Engineer: The target is a phage protein, with this sequence: MADQKFIDIKVIQGGWNVDAGQQPEQASDLYSIAQDVKHRIMESGLARRLLAERNPTLRADVLVQIEQAAEQDERIIPGSVYANETKIGTVELTAKAFDFSDSIDIEVNQ

The starting minibinder is: SIAEIIRTIRKIINVIKYLIIWIRQLKKEPPSNPEARSEIPKKIKEAFEELIELIIKLIKLIKSQ

Analyst: All structures and binding effects here are predictions from modelled interfaces, not measurements.

Engineer: The first variant has V to I at position 15, in helix 1, and E to K at position 39, in helix 2. V15 touches target P78, and E39 sits near the like-charged target D99. What happens to predicted binding?

Analyst: It likely stays put. I15 still touches P78, and K39 finds no steady partner. The starting design remains the parent.

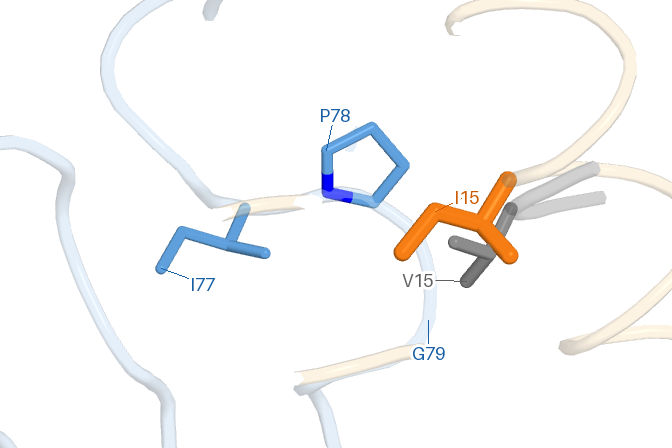
V to I at position 15 near target I77, P78 and G79, with the old side chain gray, the new orange and target residues blue. The close-ups each come from a single predicted structure, whose polar contacts are dashed; only those that persist from model to model count as bonds in the text.

Engineer: Would Y to S at position 18, with E to D at position 35, likely compromise the hold? Y18, in helix 1, rests against target P78; E35 has no steady contact.

Analyst: Yes, likely severely, and no reliable binding arrangement emerges. Losing the ring against proline may matter, but the substitutions aren't separated.

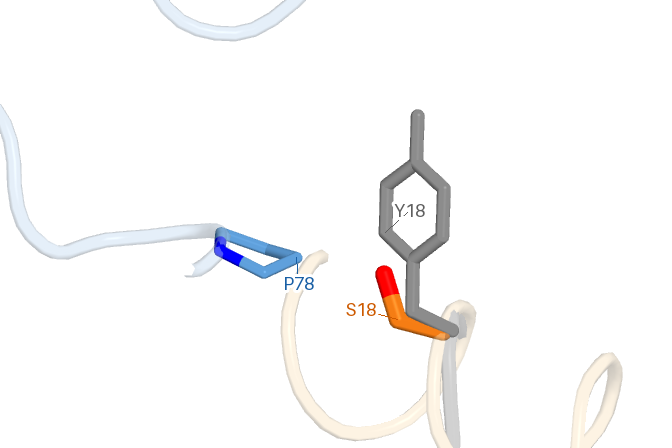
Y to S at position 18, overlaid on the parent's pose, beside target P78.

Engineer: A47, in helix 2, only grazes target I77 and F98. With A to T at position 47, is predicted binding weaker than the parent's, or stronger?

Analyst: Stronger, most likely, and this becomes the parent. T47 reaches target P78, perhaps filling space alanine leaves empty. Binder R10 also gains a salt bridge to target D61.

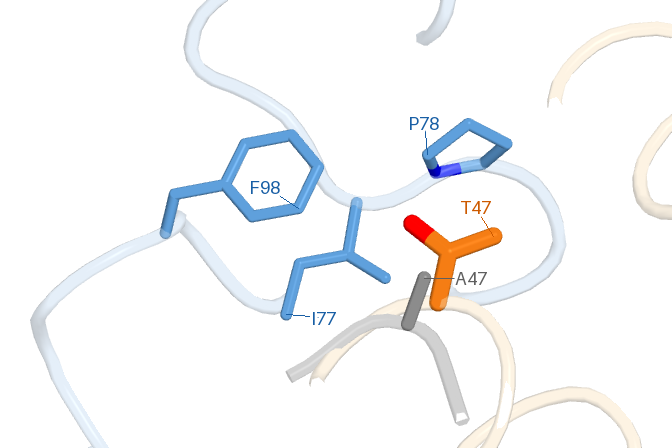
A to T at position 47, with target I77, P78 and F98.

Engineer: What are A to I at position 3 and I to K at position 21 likely to do? Neither helix 1 residue has a steady contact.

Analyst: Likely enhance binding, so both carry forward. I3 meets P56 in the target's helix, while K21 has no lasting partner. Binder R7 gains target L63, and Y18 hydrogen-bonds to target E71's backbone. Added hydrophobic contact may help, though neither substitution is isolated.

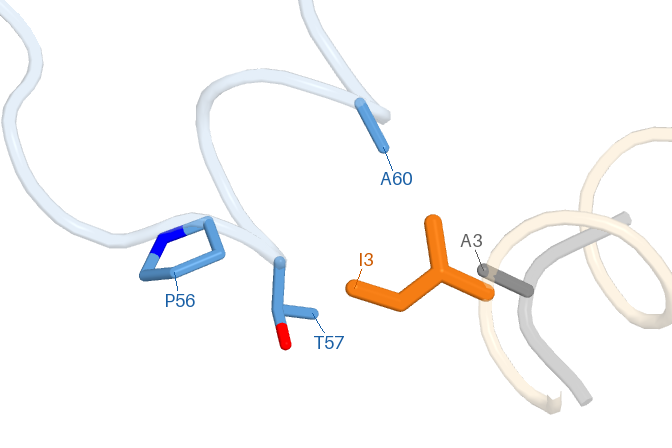
A to I at position 3, with target P56, T57 and A60.

Engineer: N14, in helix 1, hydrogen-bonds to target E71; K43, in helix 2, lies against target F98. What if we go with N to S at position 14 and K to I at position 43?

Analyst: Predicted binding gets much weaker. S14 loses E71, I43 touches target F6 and F98, and the binder shifts. Several helix 1 contacts disappear, which may outweigh the gains.

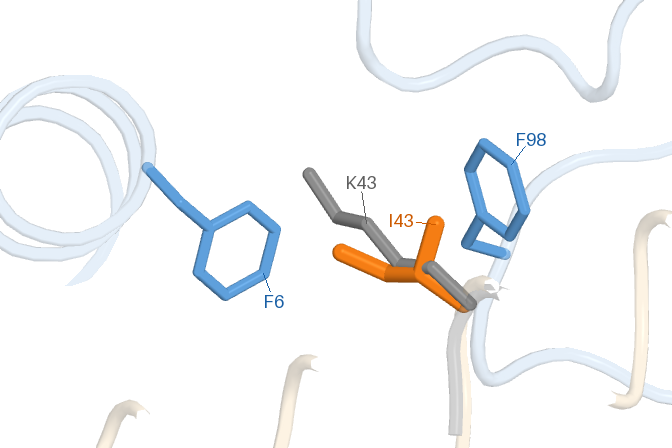
K to I at position 43 near target F6 and F98, with the parent overlaid on the new pose.

Engineer: Binder E39 still sits near target D99. Should I worry about E to S at position 39?

Analyst: No, it seems to leave predicted binding alone, and the parent stays. S39 has no steady contact, so the repulsion it removes is probably minor.

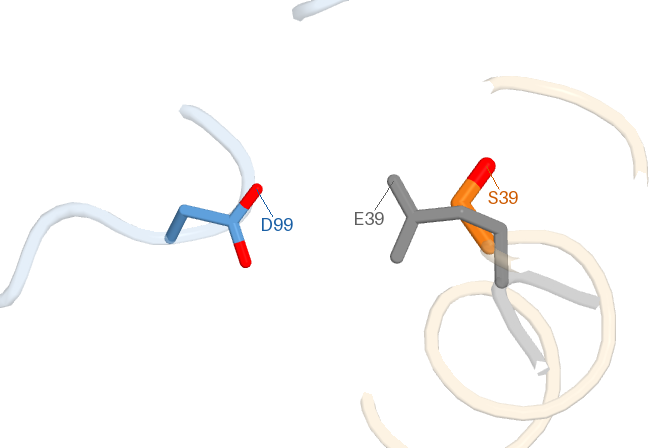
E to S at position 39, beside target D99.

Engineer: R7, in helix 1, touches target L63 and V64, salt-bridges E67 and hydrogen-bonds to A83's backbone. Binder N14 bonds to target E71. What happens with R to M at position 7 and N to K at position 14?

Analyst: Binding likely drops sharply, with no dependable placement. Methionine cannot reproduce arginine's polar bonds, though K14 may share the blame.

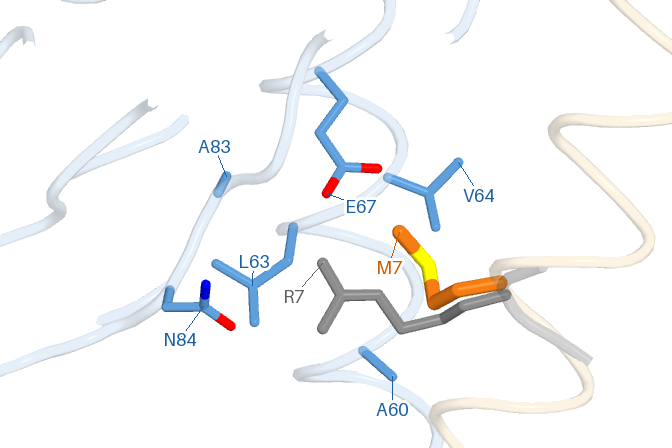
R to M at position 7, overlaid on the parent's pose, near target V64, E67 and A83.

Engineer: L54, in helix 2, sits against target G79. Would L to Y at position 54 likely compromise the hold?

Analyst: Yes, likely by a lot. Y54 adds a hydrogen bond to G79's backbone and touches target Y82, while binder Y18 loses its bond to target E71. These contacts don't explain so large a drop.

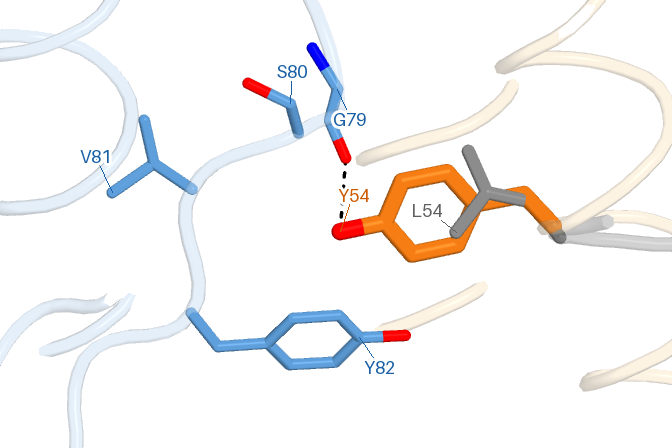
L to Y at position 54, with target G79, S80, V81 and Y82.

Engineer: Binder N14 and Y18 both hydrogen-bond to target E71, and Y18 covers P78. With N to L at position 14 and Y to K at position 18, is predicted binding weaker or stronger?

Analyst: Much weaker, most likely, and the placement becomes uncertain. Removing both E71 partners and the ring together may be too costly.

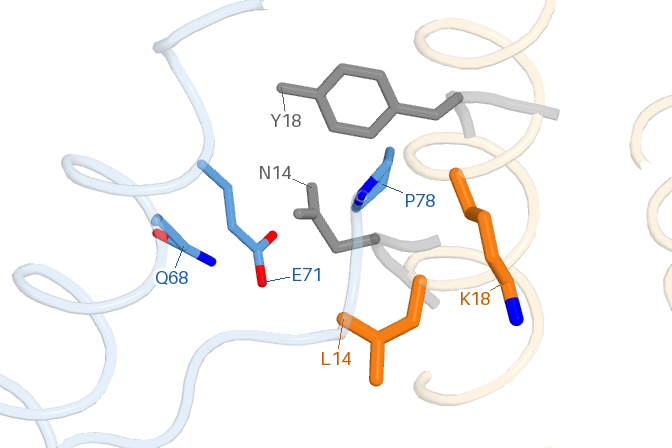
N to L at position 14 and Y to K at position 18, with target Q68, E71 and P78.

Engineer: What are Y to W at position 18 and K to E at position 43 likely to do? Y18 contacts target E71 and P78; K43 contacts target F98.

Analyst: Likely diminish binding. W18 touches P78 and F98 but loses the E71 bond, and binder W22 leaves P78. E43 keeps F98. The larger ring may displace its neighbor, or the reversed charge may hurt.

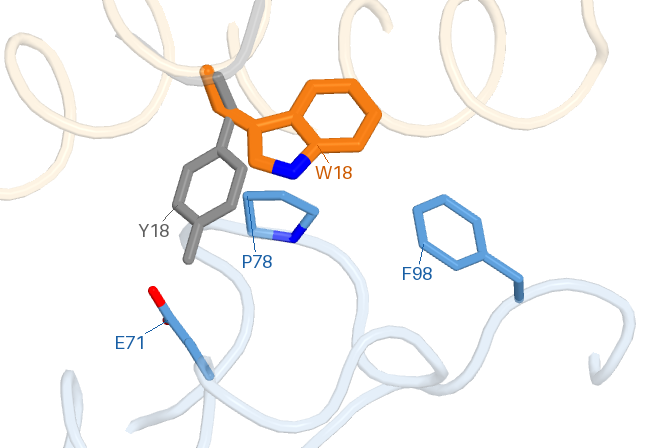
Y to W at position 18, with target E71, P78 and F98.

Engineer: In helix 2, E50 and E53 salt-bridge target K96, and E50 touches I77, G79 and S80. What if we go with E to Y at position 50 and E to T at position 53?

Analyst: Predicted binding gets far weaker. Y50 keeps the loop contacts, but T53 has no steady partner. Losing both salt bridges is the likely cause.

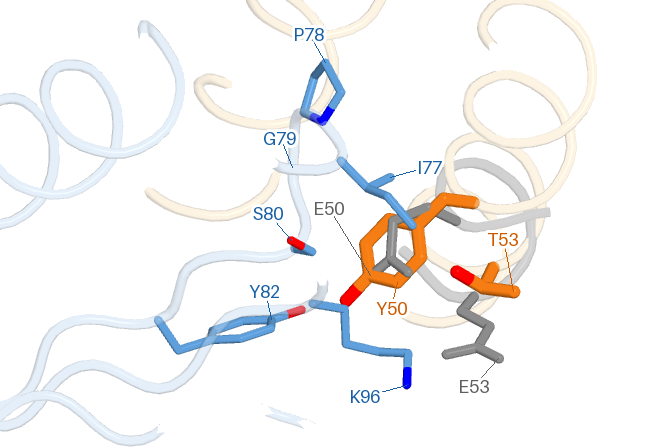
E to Y at position 50 and E to T at position 53, near target I77, S80 and K96.

Engineer: Binder R7 and K11, in helix 1, both salt-bridge target E67 and bond to the backbone, at A83 and V81 respectively. Should I worry about R to K at position 7 with K to M at position 11?

Analyst: Yes, binding is predicted to worsen greatly, without a convincing docked arrangement. Methionine removes a charge, and lysine may not match arginine's hydrogen bonding.

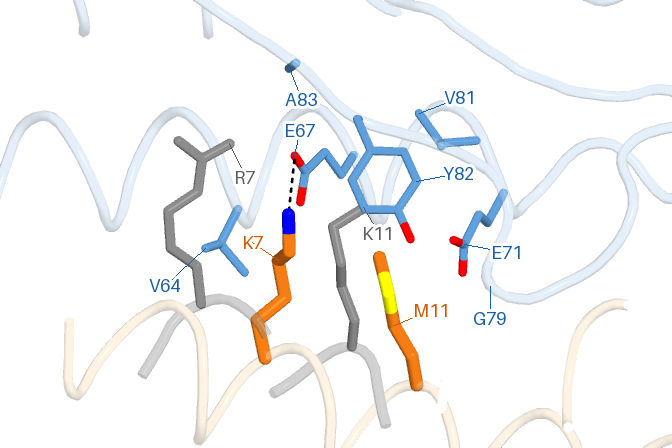
R to K at position 7 and K to M at position 11, near target E67, V81 and A83.

Engineer: What happens with Y to E at position 18 and E to K at position 50? Y18 contacts target E71 and P78; E50 pairs with target K96.

Analyst: Binding likely goes down. Both new residues keep their loop contacts, but the E71 bond and both K96 bridges vanish, including binder E53's. Each now carries the same charge as the former partner, which probably hurts.

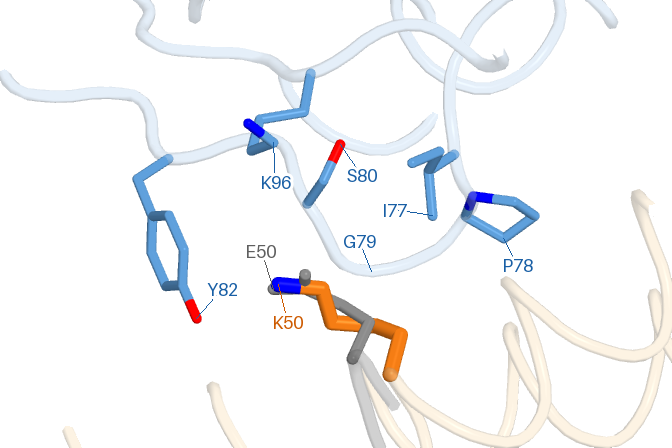
E to K at position 50, near target I77, S80 and K96.

Engineer: K11 pairs with target E67, bonds to V81's backbone and touches Y82. Would K to E at position 11 likely compromise the hold?

Analyst: Yes, likely drastically; no trustworthy arrangement remains. Glutamate would repel E67 and cannot donate the backbone hydrogen bond.

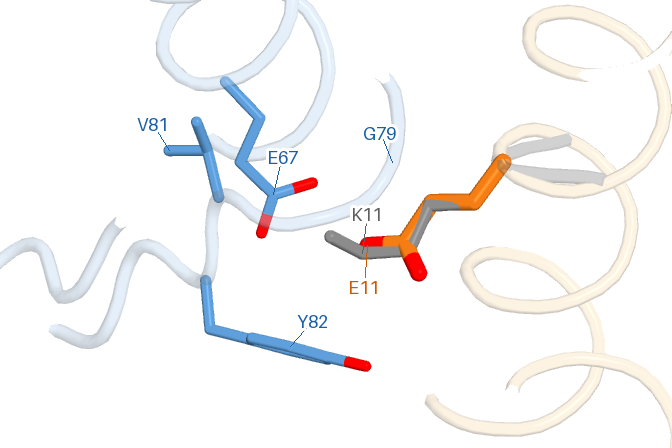
K to E at position 11, overlaid on the parent's pose, near target E67, V81 and Y82.

Engineer: N14 bonds to target E71. E46, in helix 2, touches target F98 near the like-charged D99. With N to R at position 14 and E to H at position 46, is predicted binding weaker or stronger?

Analyst: Stronger, most likely, making this the parent. R14 salt-bridges target E67 and E71 and touches Q68. H46 keeps F98 without the charge conflict. Either or both could be responsible.

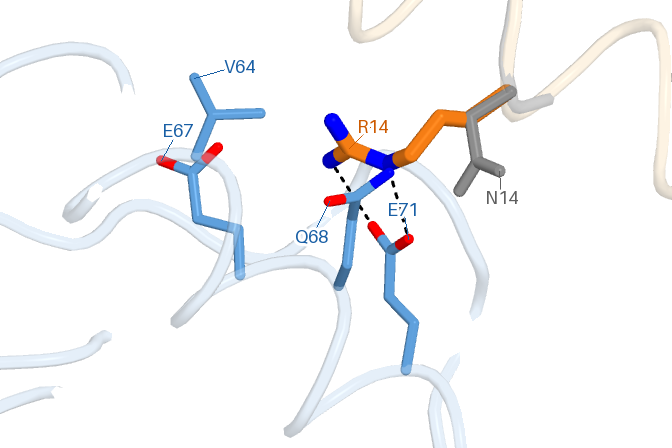
N to R at position 14, with target V64, E67, Q68 and E71.

Engineer: What are W to F at position 22 and E to A at position 50 likely to do? W22, in helix 1, covers target P78 and F98; E50 contacts target I77, S80 and K96.

Analyst: Likely diminish binding. F22 has no steady contact, and A50 only brushes I77 and P78. The smaller side chains apparently sacrifice both packing and a salt bridge.

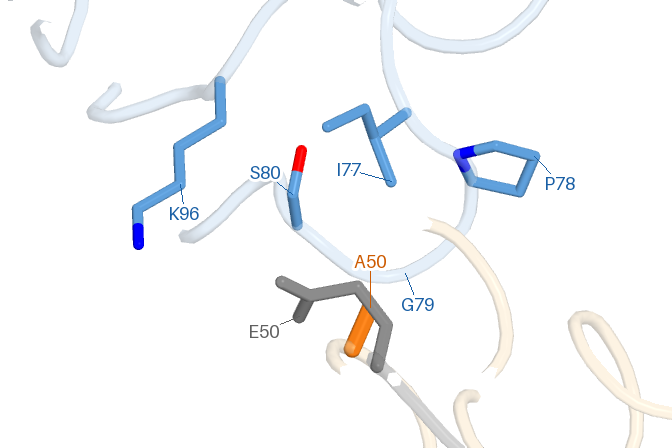
E to A at position 50, near target I77, P78 and K96.

Engineer: K43 lies against target F98. What if we go with K to Y at position 43?

Analyst: Predicted binding gets weaker. Y43 touches target F6, F98 and D99 and hydrogen-bonds to D99, so the contacts leave the decline unexplained.

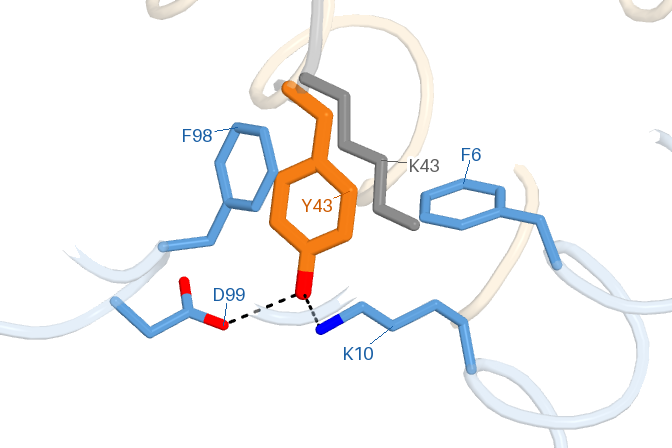
K to Y at position 43 near target F6, F98 and D99, with the parent overlaid on the new pose.

Engineer: R7 contacts target A60, L63, V64, E67 and A83; K42, in helix 2, salt-bridges target D99. Should I worry about R to H at position 7 with K to I at position 42?

Analyst: Yes, binding is predicted to worsen. H7 retains only V64 and a hydrogen bond to E67, I42 loses D99, and binder I3 leaves target P56. Lost reach and charge probably both contribute.

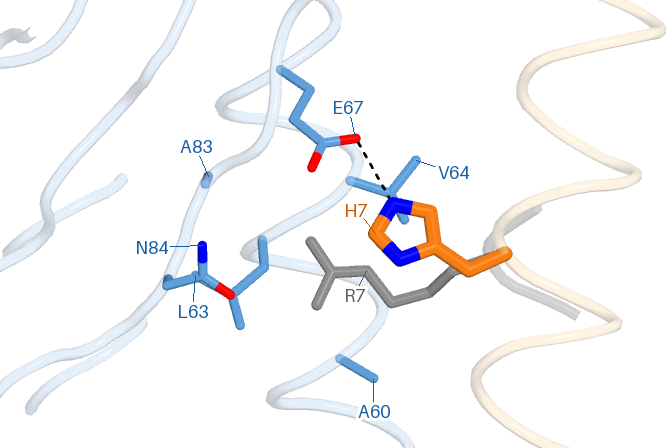
R to H at position 7, near target V64, E67 and A83.

Engineer: What happens with Y to S at position 18 and K to L at position 42? Y18 contacts target E71 and P78; K42 pairs with target D99.

Analyst: Binding likely goes down. S18 still touches P78, but the E71 bond and D99 bridge disappear, and either loss could matter.

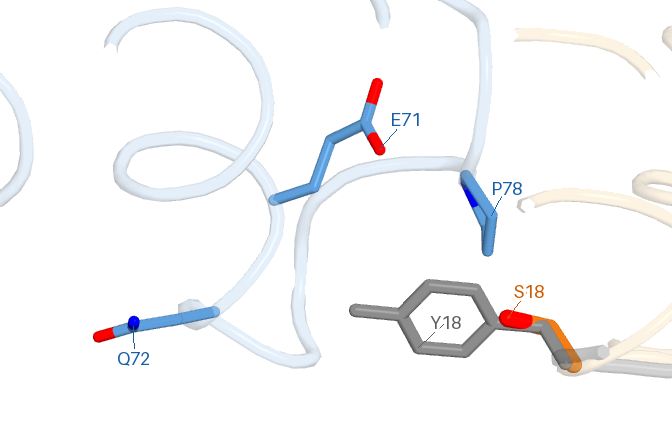
Y to S at position 18, with target E71, Q72 and P78.

Engineer: Which design comes out best?

Analyst: The parent carrying I3, K21, R14, H46 and T47, predicted to bind far better than the start: SIIEIIRTIRKIIRVIKYLIKWIRQLKKEPPSNPEARSEIPKKIKHTFEELIELIIKLIKLIKSQ

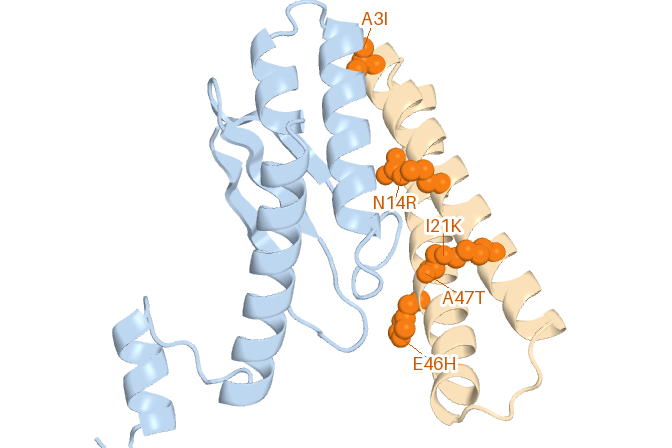
The final complex, target pale blue and binder pale orange, with changed side chains as orange spheres.

Engineer: What does this target want from a binder?

Analyst: The predictions favor long, positive side chains on helix 1. Binder R7, K11 and R14 surround target E67, with R14 also reaching E71, and R10 pairs with target D61. Around target P78 and F98, they favor binder Y18 and W22, supported by T47 and H46, while binder I3 covers target P56. On helix 2, they favor acidic E50 and E53 facing target K96, and K42 facing target D99.

Position 39 appears tolerant. The predictions argue against an acid at 11, tyrosine at 43 or 54, and combinations that strip salt bridges or replace Y18. Much of this rests on paired substitutions, and extra contacts alone don't guarantee better predicted binding.